# A nanobody against a tryptophan-rich DUF1905 surface

The most distinctive residue of the site was a loop tryptophan, which the starting nanobody surrounded with a leucine, a tyrosine, a phenylalanine and a proline from CDR3. It belonged to the target, a DUF1905 domain-containing protein from Alphaproteobacteria.

Target sequence: MSYSFTGRLWRWQGEAPASWIFVTLPGDIAFEIKCQVADRRAWGSVAVEARIGATAWHTSLFPEKAAGSYLLPIKASVRKTENLGDGDEATIELTVKG

Starting nanobody: QVQLQESGGGLVQAGDSLRLSCAASGRTFGIYQMGWFRQAPGKEREFVAASFRGTYYADSVKGRFTISRNNAKNTVYLQMNSLKPEDTAVYYCVALALDYDESFDPVKAAAYWGQGTQVTVSS

Predicted complex (target, then binder):
């Protein structure tokens, strides 16, 4: 099942080994994905293939369960290739892998 | 990789307060959300409260319970006021943490759960 949306990149402010940037999924898309993947061990991640422009990569959606959404990490190499940074908007295509 | 230690449970009377604590240890960087779930006898485990970029509560505890977090200690607290018999449950601390690859990109989240602490509220 595939989804397309525009999201704004935001920088992780917590402790991390590198600079991390995420997009928060729109609530309606997050709800649809939650329904497709059945009960995910309460707070399980969802394997996806993501694409911005011509650049695709494999990653996971990380649950933000209290708000009913997911975080999508935007891989550093993808950000470099697509010239994206904190605060930018991107059109993202997701394919759920399972 | 992440160990969670809960404390503060016990037997109290309706109207009493309790404060639960949960400390994370081990590999604690990458923890992006901490929170509490509870499971009453014969029921499914249910969400209580979470802390990530804000605080979130189940409707049944809103206004009575307060979650707080000490990031320097990787510790989350649940202040439970005006306890009711229906709050009786095992309370589980949960932490969501990110794993990363050799390029330090986050690739996977894992949930870590404490063993639970019993809260019993008698009328």

Numbering is sequential along each chain and follows no antibody scheme. All structures and binding changes here were computed predictions, not measurements.

That tryptophan, target W20, formed a hydrophobic patch with F22, F62 and P73 of the target's strands. CDR1 and CDR2 met target W10, W12 and L71, while the framework reached target W43. Every substitution was made in the binder, and each design was compared with its parent, the best design up to that point.

## Y56K

Y56, in CDR2, rested against target A66, a helix residue. The thing to know about Y56K is that it greatly weakened the predicted interaction. No reliable pose emerged. Lysine may have been a poor partner for the alanine's methyl group, and it would have brought positive charge near target K65.

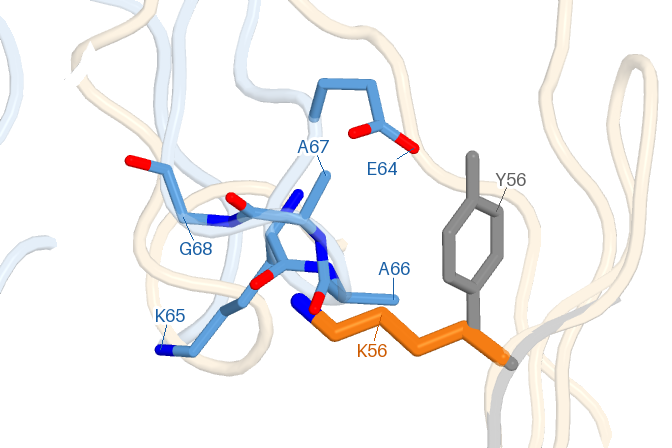
Y56K near target K65 and A66, with the old side chain gray, the new one orange and target residues blue. In every panel, a dashed line is a polar contact in that particular model; the description keeps to bonds found in a majority of the models.

## Y100G

Y100, in CDR3, lay against target P17 and W20. With Y100G, the binder was predicted to bind less readily, and the complex could not be placed with confidence. Glycine removed the ring but also freed the backbone, so the cost could have come from a looser CDR3.

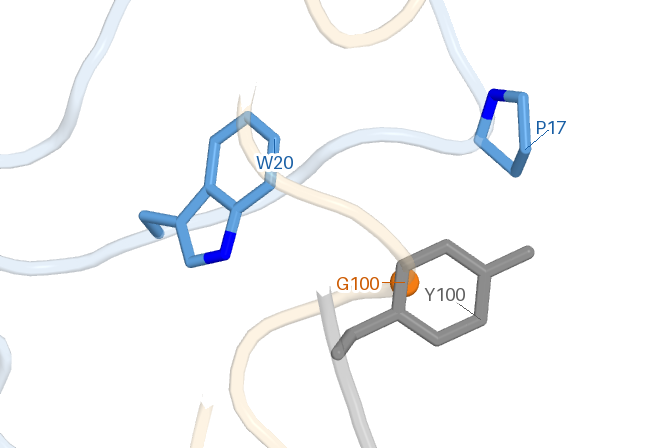
Y100G with target P17 and W20.

## F29K

F29, in CDR1, covered target E15 and P17. The binder bearing F29K performed about like the parent in the prediction and was not kept. Lysine only grazed E15. Binder F47 also left target W43, and binder D105 lost target K75 and A76. The ring therefore seemed replaceable here, although the opposite charge near E15 produced no salt bridge.

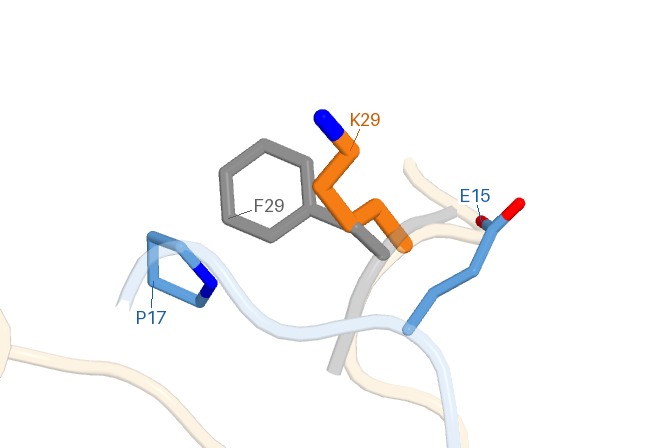
F29K with target E15 and P17.

## P106W

P106 sat in the middle of the CDR3 contact, against target W20, F22, F62 and P73. Carrying P106W, the binder fell far short of the parent in predicted binding, with no dependable pose. An indole was probably too large for a space that suited the compact proline ring, and the loop also lost proline's backbone restraint.

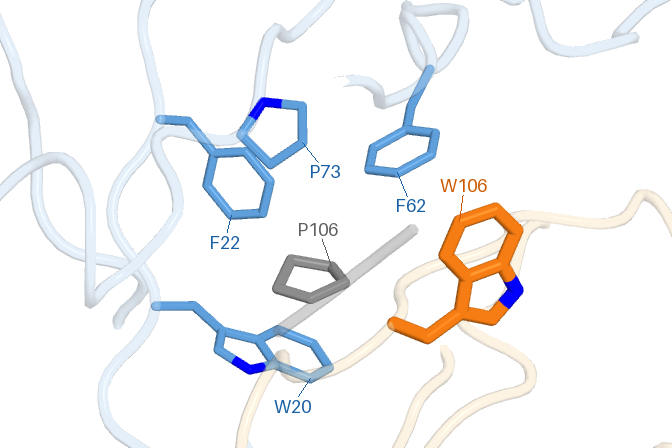
P106W among target W20, F22, F62 and P73.

## V107T

V107, in CDR3, made a backbone hydrogen bond to target S60. Relative to the parent, V107T was expected to bind far worse, and its placement was uncertain. Threonine has nearly valine's shape and the same backbone, so the original contact did not explain the loss. A hydroxyl may have been unwelcome so near the aromatic patch.

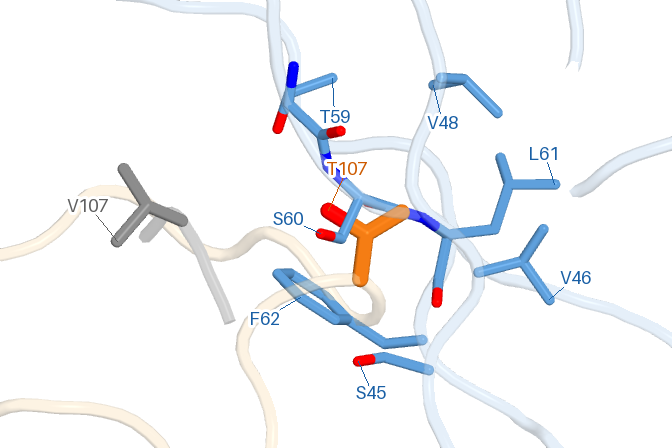
V107T near target S60, L61 and F62.

## L98M + F104P + V107I

In CDR3, L98 touched target W20, F22 and F62, while F104 touched target P17 and A18. The backbones of F104 and V107 hydrogen-bonded to target W20 and S60, respectively. Together the substitutions weakened the predicted interaction and left no trustworthy pose. Proline, which lacks an amide hydrogen, might have disturbed the bond to W20, but no single substitution could be blamed.

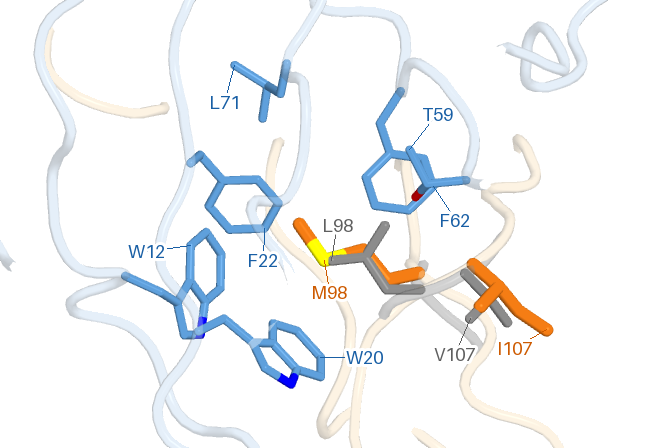
L98M and V107I near target W20, F22 and F62.

## Y56K + L96F + A109R

Y56 contacted target A66, and the CDR3 residues L96 and A109 contacted target W43 and F62, respectively. With all three replaced, the binder was predicted to bind far less readily, and no convincing complex formed. Y56K had done comparable damage alone, so this design said little about the larger side chains at 96 and 109.

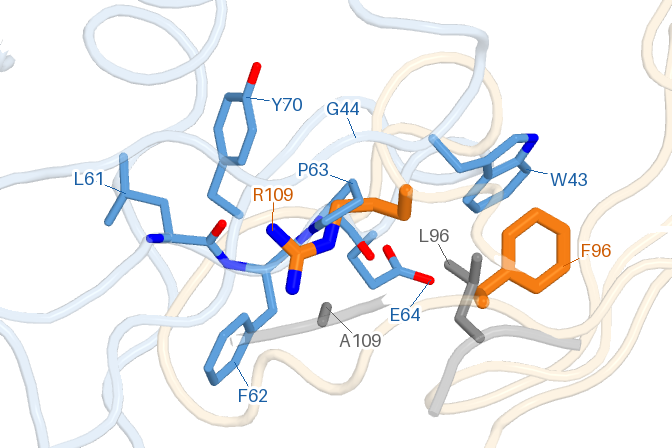
A109R and L96F near target W43 and F62.

## Y100S

Y100S put a small polar residue in place of the ring that met target P17 and W20. The binder bearing it roughly matched the parent in predicted binding and was not kept. Serine made no persistent target contact, and binder P106 lost target F22. The ring was apparently dispensable, which suggested that glycine's earlier cost came from flexibility.

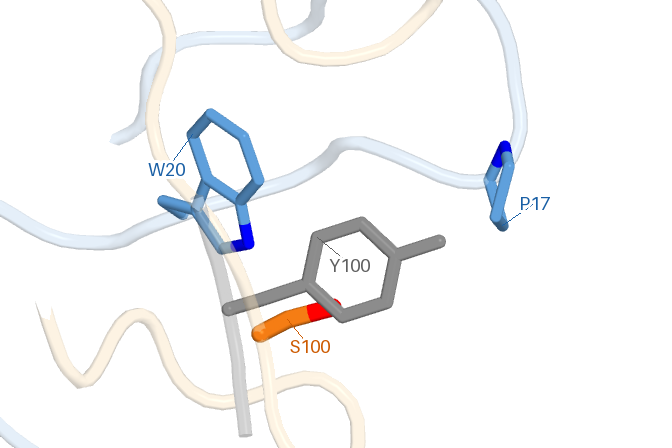
Y100S with target P17 and W20.

## Y100R

Y100R replaced the same tyrosine, against target P17 and W20, with a long cationic side chain. This binder badly underperformed the parent in the prediction and had no well-defined pose. Since serine had been tolerated, the missing ring was an insufficient explanation. Arginine's charge and length probably suited this nonpolar edge poorly.

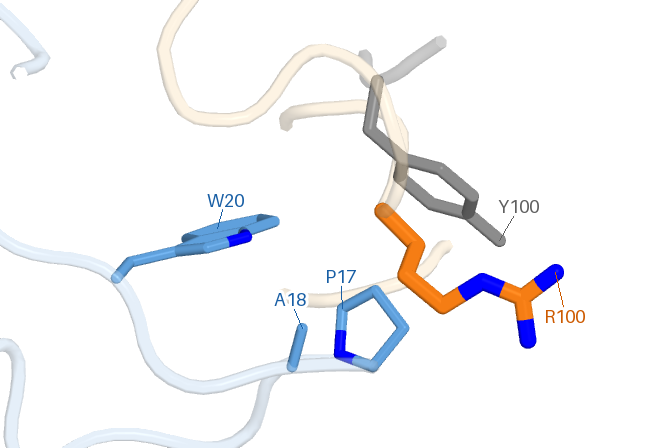
Y100R near target P17, A18 and W20.

## P106R

P106R placed arginine where proline had met target W20, F22, F62 and P73. Relative to the parent, it was expected to bind far worse, and the model found no credible arrangement. Burying a charge among these rings would be costly. Taken with P106W, the result suggested a need for proline's small size, its rigidity, or both.

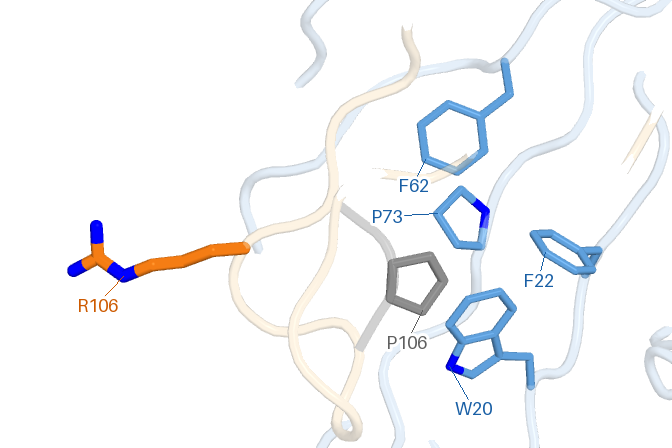
P106R among target W20, F22, F62 and P73.

## D105P

D105, in CDR3, lay against target K75 and hydrogen-bonded to the backbone of target A76. D105P sharply weakened the predicted interaction, leaving the pose unresolved. Those contacts had also disappeared with F29K at little cost, so the likelier problem was the constraint of a second proline immediately before binder P106.

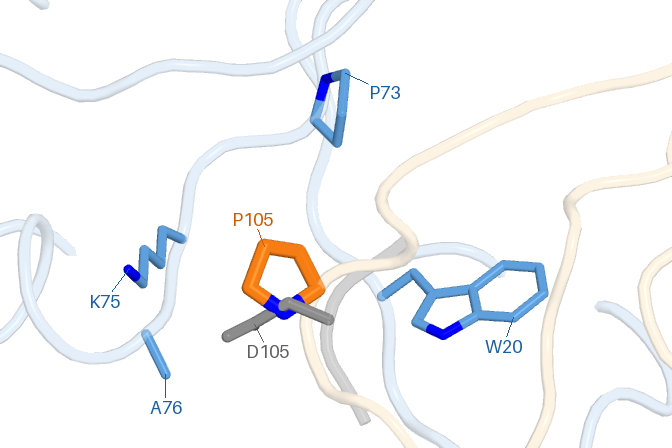
D105P near target K75 and A76.

## Y56V

Y56V exchanged the tyrosine against target A66 for a small branched residue. The binder was now predicted to bind more readily, and this design became the parent. Valine kept the contact with A66. A compact nonpolar group plausibly fitted against the helix better than either a bulky phenol or the charged lysine tried earlier.

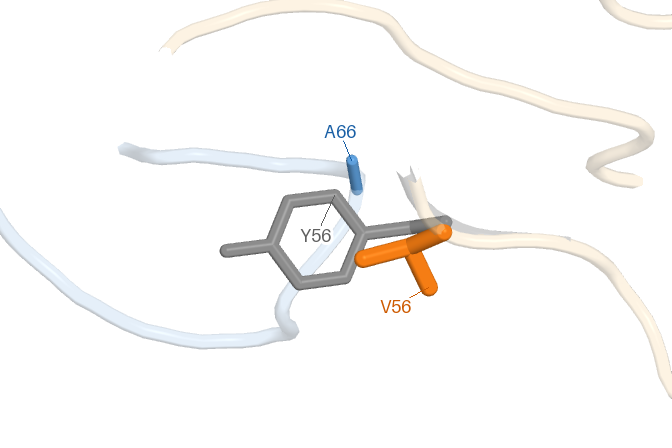
Y56V with target A66.

## R53P + F104L + D105V

In the new parent, R53 of CDR2 touched target W10, F104 touched target A18 and hydrogen-bonded through its backbone to target W20, and D105 touched target K75. The binder bearing all three substitutions ranked far below the parent in predicted binding and could not be positioned reliably. Proline may have distorted CDR2, or CDR3 may have missed its ring or its acid; the effects were inseparable.

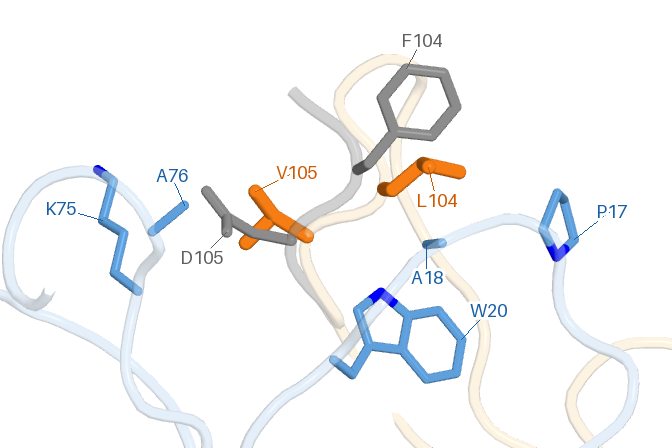
F104L and D105V near target A18, W20 and K75.

## V107P

By now V107 only brushed target S60 and F62. Carrying V107P, the binder underperformed the parent in predicted binding.

The new proline reached target W20 and P73. Binder Q33 gained a hydrogen bond to the backbone of target P63, binder A50 met target W43, and binder R53 formed a salt bridge with target E64. However, binder P106 lost target W20 and F22, and binder F104 lost its backbone bond to W20. The proline seemed to have displaced its neighbors from contacts worth more than those gained.

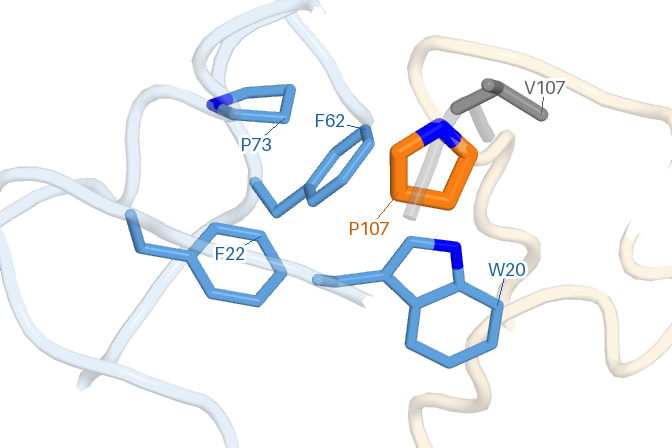
V107P with target W20, F22, F62 and P73.

## A109V

A109, late in CDR3, touched target F62. Relative to the parent, A109V was expected to bind better, and it was carried forward alongside Y56V.

Valine retained F62 and extended to target G44 and S45, probably filling space that alanine had left open. Elsewhere, binder G30 gained a backbone-to-backbone hydrogen bond with target E15, binder D105 formed a salt bridge with target K75, and binder A111 met target W43.

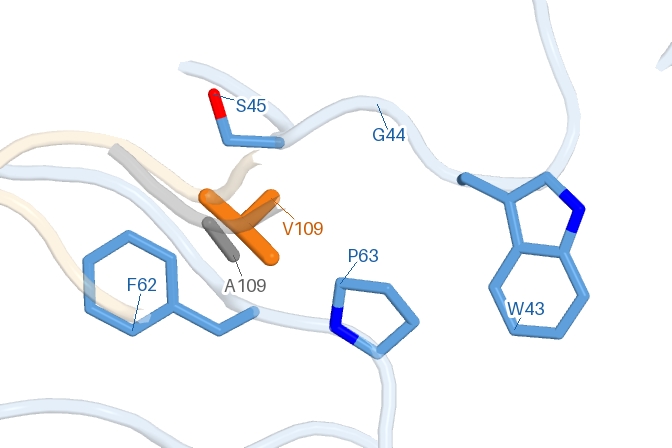
A109V with target G44, S45 and F62.

## F29G

F29 still lay across target E15 and P17. F29G greatly weakened the predicted interaction. Glycine scarcely reached E15, and the contacts that binder G30, D105 and A111 had just gained disappeared. Lysine had been tolerated in an earlier parent, so the cause may have been a slack CDR1, with consecutive glycines, more than the absent ring.

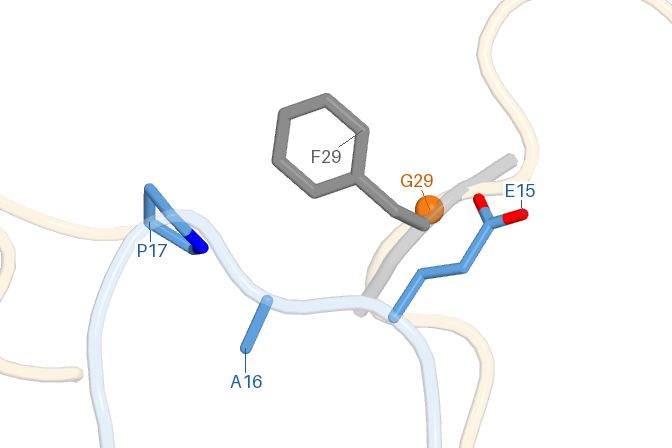
F29G with target E15, A16 and P17.

## F29G + Q33E + Y100W

F29 contacted target E15 and P17, and Y100 contacted target P17 and W20. Q33, in CDR1, now lay along target E64 and K65 and hydrogen-bonded to the backbone of target K65 and A66. With these substitutions, the binder was predicted to bind more readily, and all three passed into the parent.

G29 again made only slight contact with E15, while E33 and W100 kept their predecessors' partners. Binder D105 lost its salt bridge to target K75. Glutamate may have complemented K65, and the indole may have covered P17 and W20 more fully. Since F29G alone had been so costly, one or both apparently compensated for it, but the contacts did not show which.

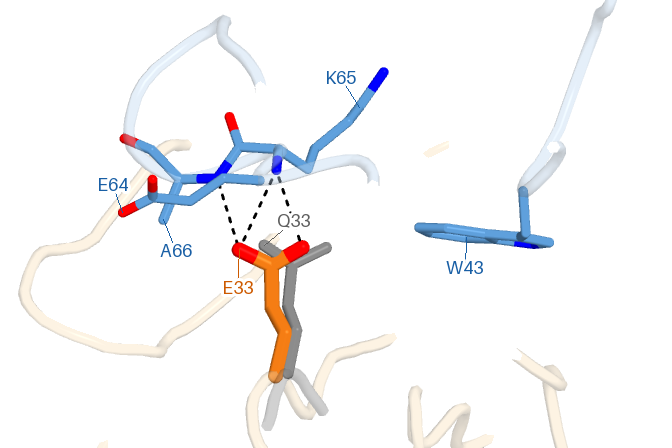
Q33E near target E64, K65 and A66.

## G54D + T55K + L98V

G54 and T55, in CDR2, only skimmed target A66, whereas L98 rested on target W20, F22 and F62. The binder bearing these substitutions performed far worse than the parent in the prediction.

D54 met A66 but brought its negative charge close to target E64, K55 remained peripheral, and V98 no longer reached F22. Binder F52 lost target L71 and binder D105 lost target K75, although hydrogen bonds returned from binder D105 to target A76 and binder V107 to target S60. Repulsion and poorer filling of the aromatic patch were both plausible causes, and neither was tested alone.

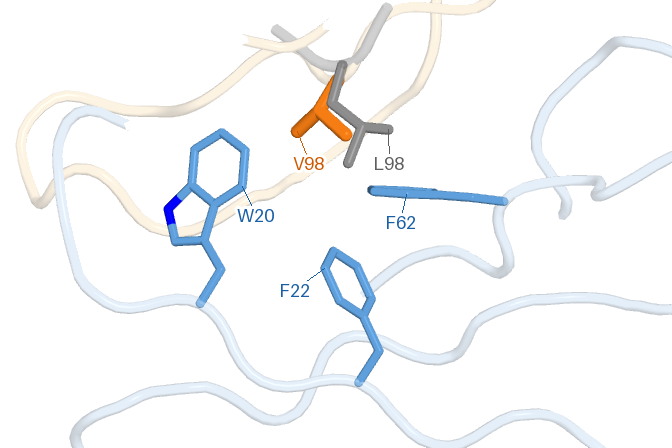
L98V with target W20, F22 and F62.

## The final design

The best design carried F29G + Q33E + Y56V + Y100W + A109V. It was predicted to bind far better than the starting nanobody, with moderate confidence in the modelled interface.

Final nanobody: QVQLQESGGGLVQAGDSLRLSCAASGRTGGIYEMGWFRQAPGKEREFVAASFRGTVYADSVKGRFTISRNNAKNTVYLQMNSLKPEDTAVYYCVALALDWDESFDPVKVAAYWGQGTQVTVSS

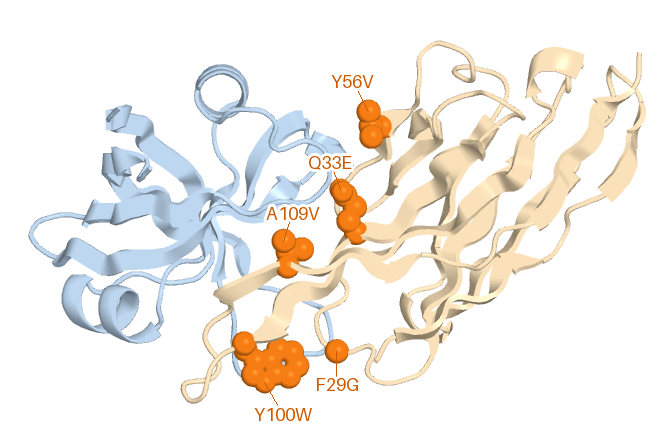
The final complex, with the target pale blue, the binder pale orange and side chains that differ from the start as orange spheres.

## What this target wanted from a binder

The predictions favored a closely fitted, nonpolar CDR3. Binder L98 and P106 covered target W20, F22 and F62, while binder F104 held a backbone hydrogen bond to W20. Binder Y32 and F52 supplied rings against target W12 and L71, and binder F37, V94, L96 and A111 met target W43, although these contacts were largely untested.

The clearest predicted gains came from valine at binder position 56, against target A66, and at 109, against target F62. Glutamate at 33 and tryptophan at 100 were favored only as part of a combination, and the glycine at 29 that accompanied them was harmful alone.

The predictions argued for keeping proline at 106 and valine at 107, and against lysine at 56, arginine or glycine at 100, and proline at 105. More tentatively, they disfavored an acid at 54, near target E64, and a shorter side chain at 98. Extra contacts were no advantage in the model when they came with a poorer fit around target W20.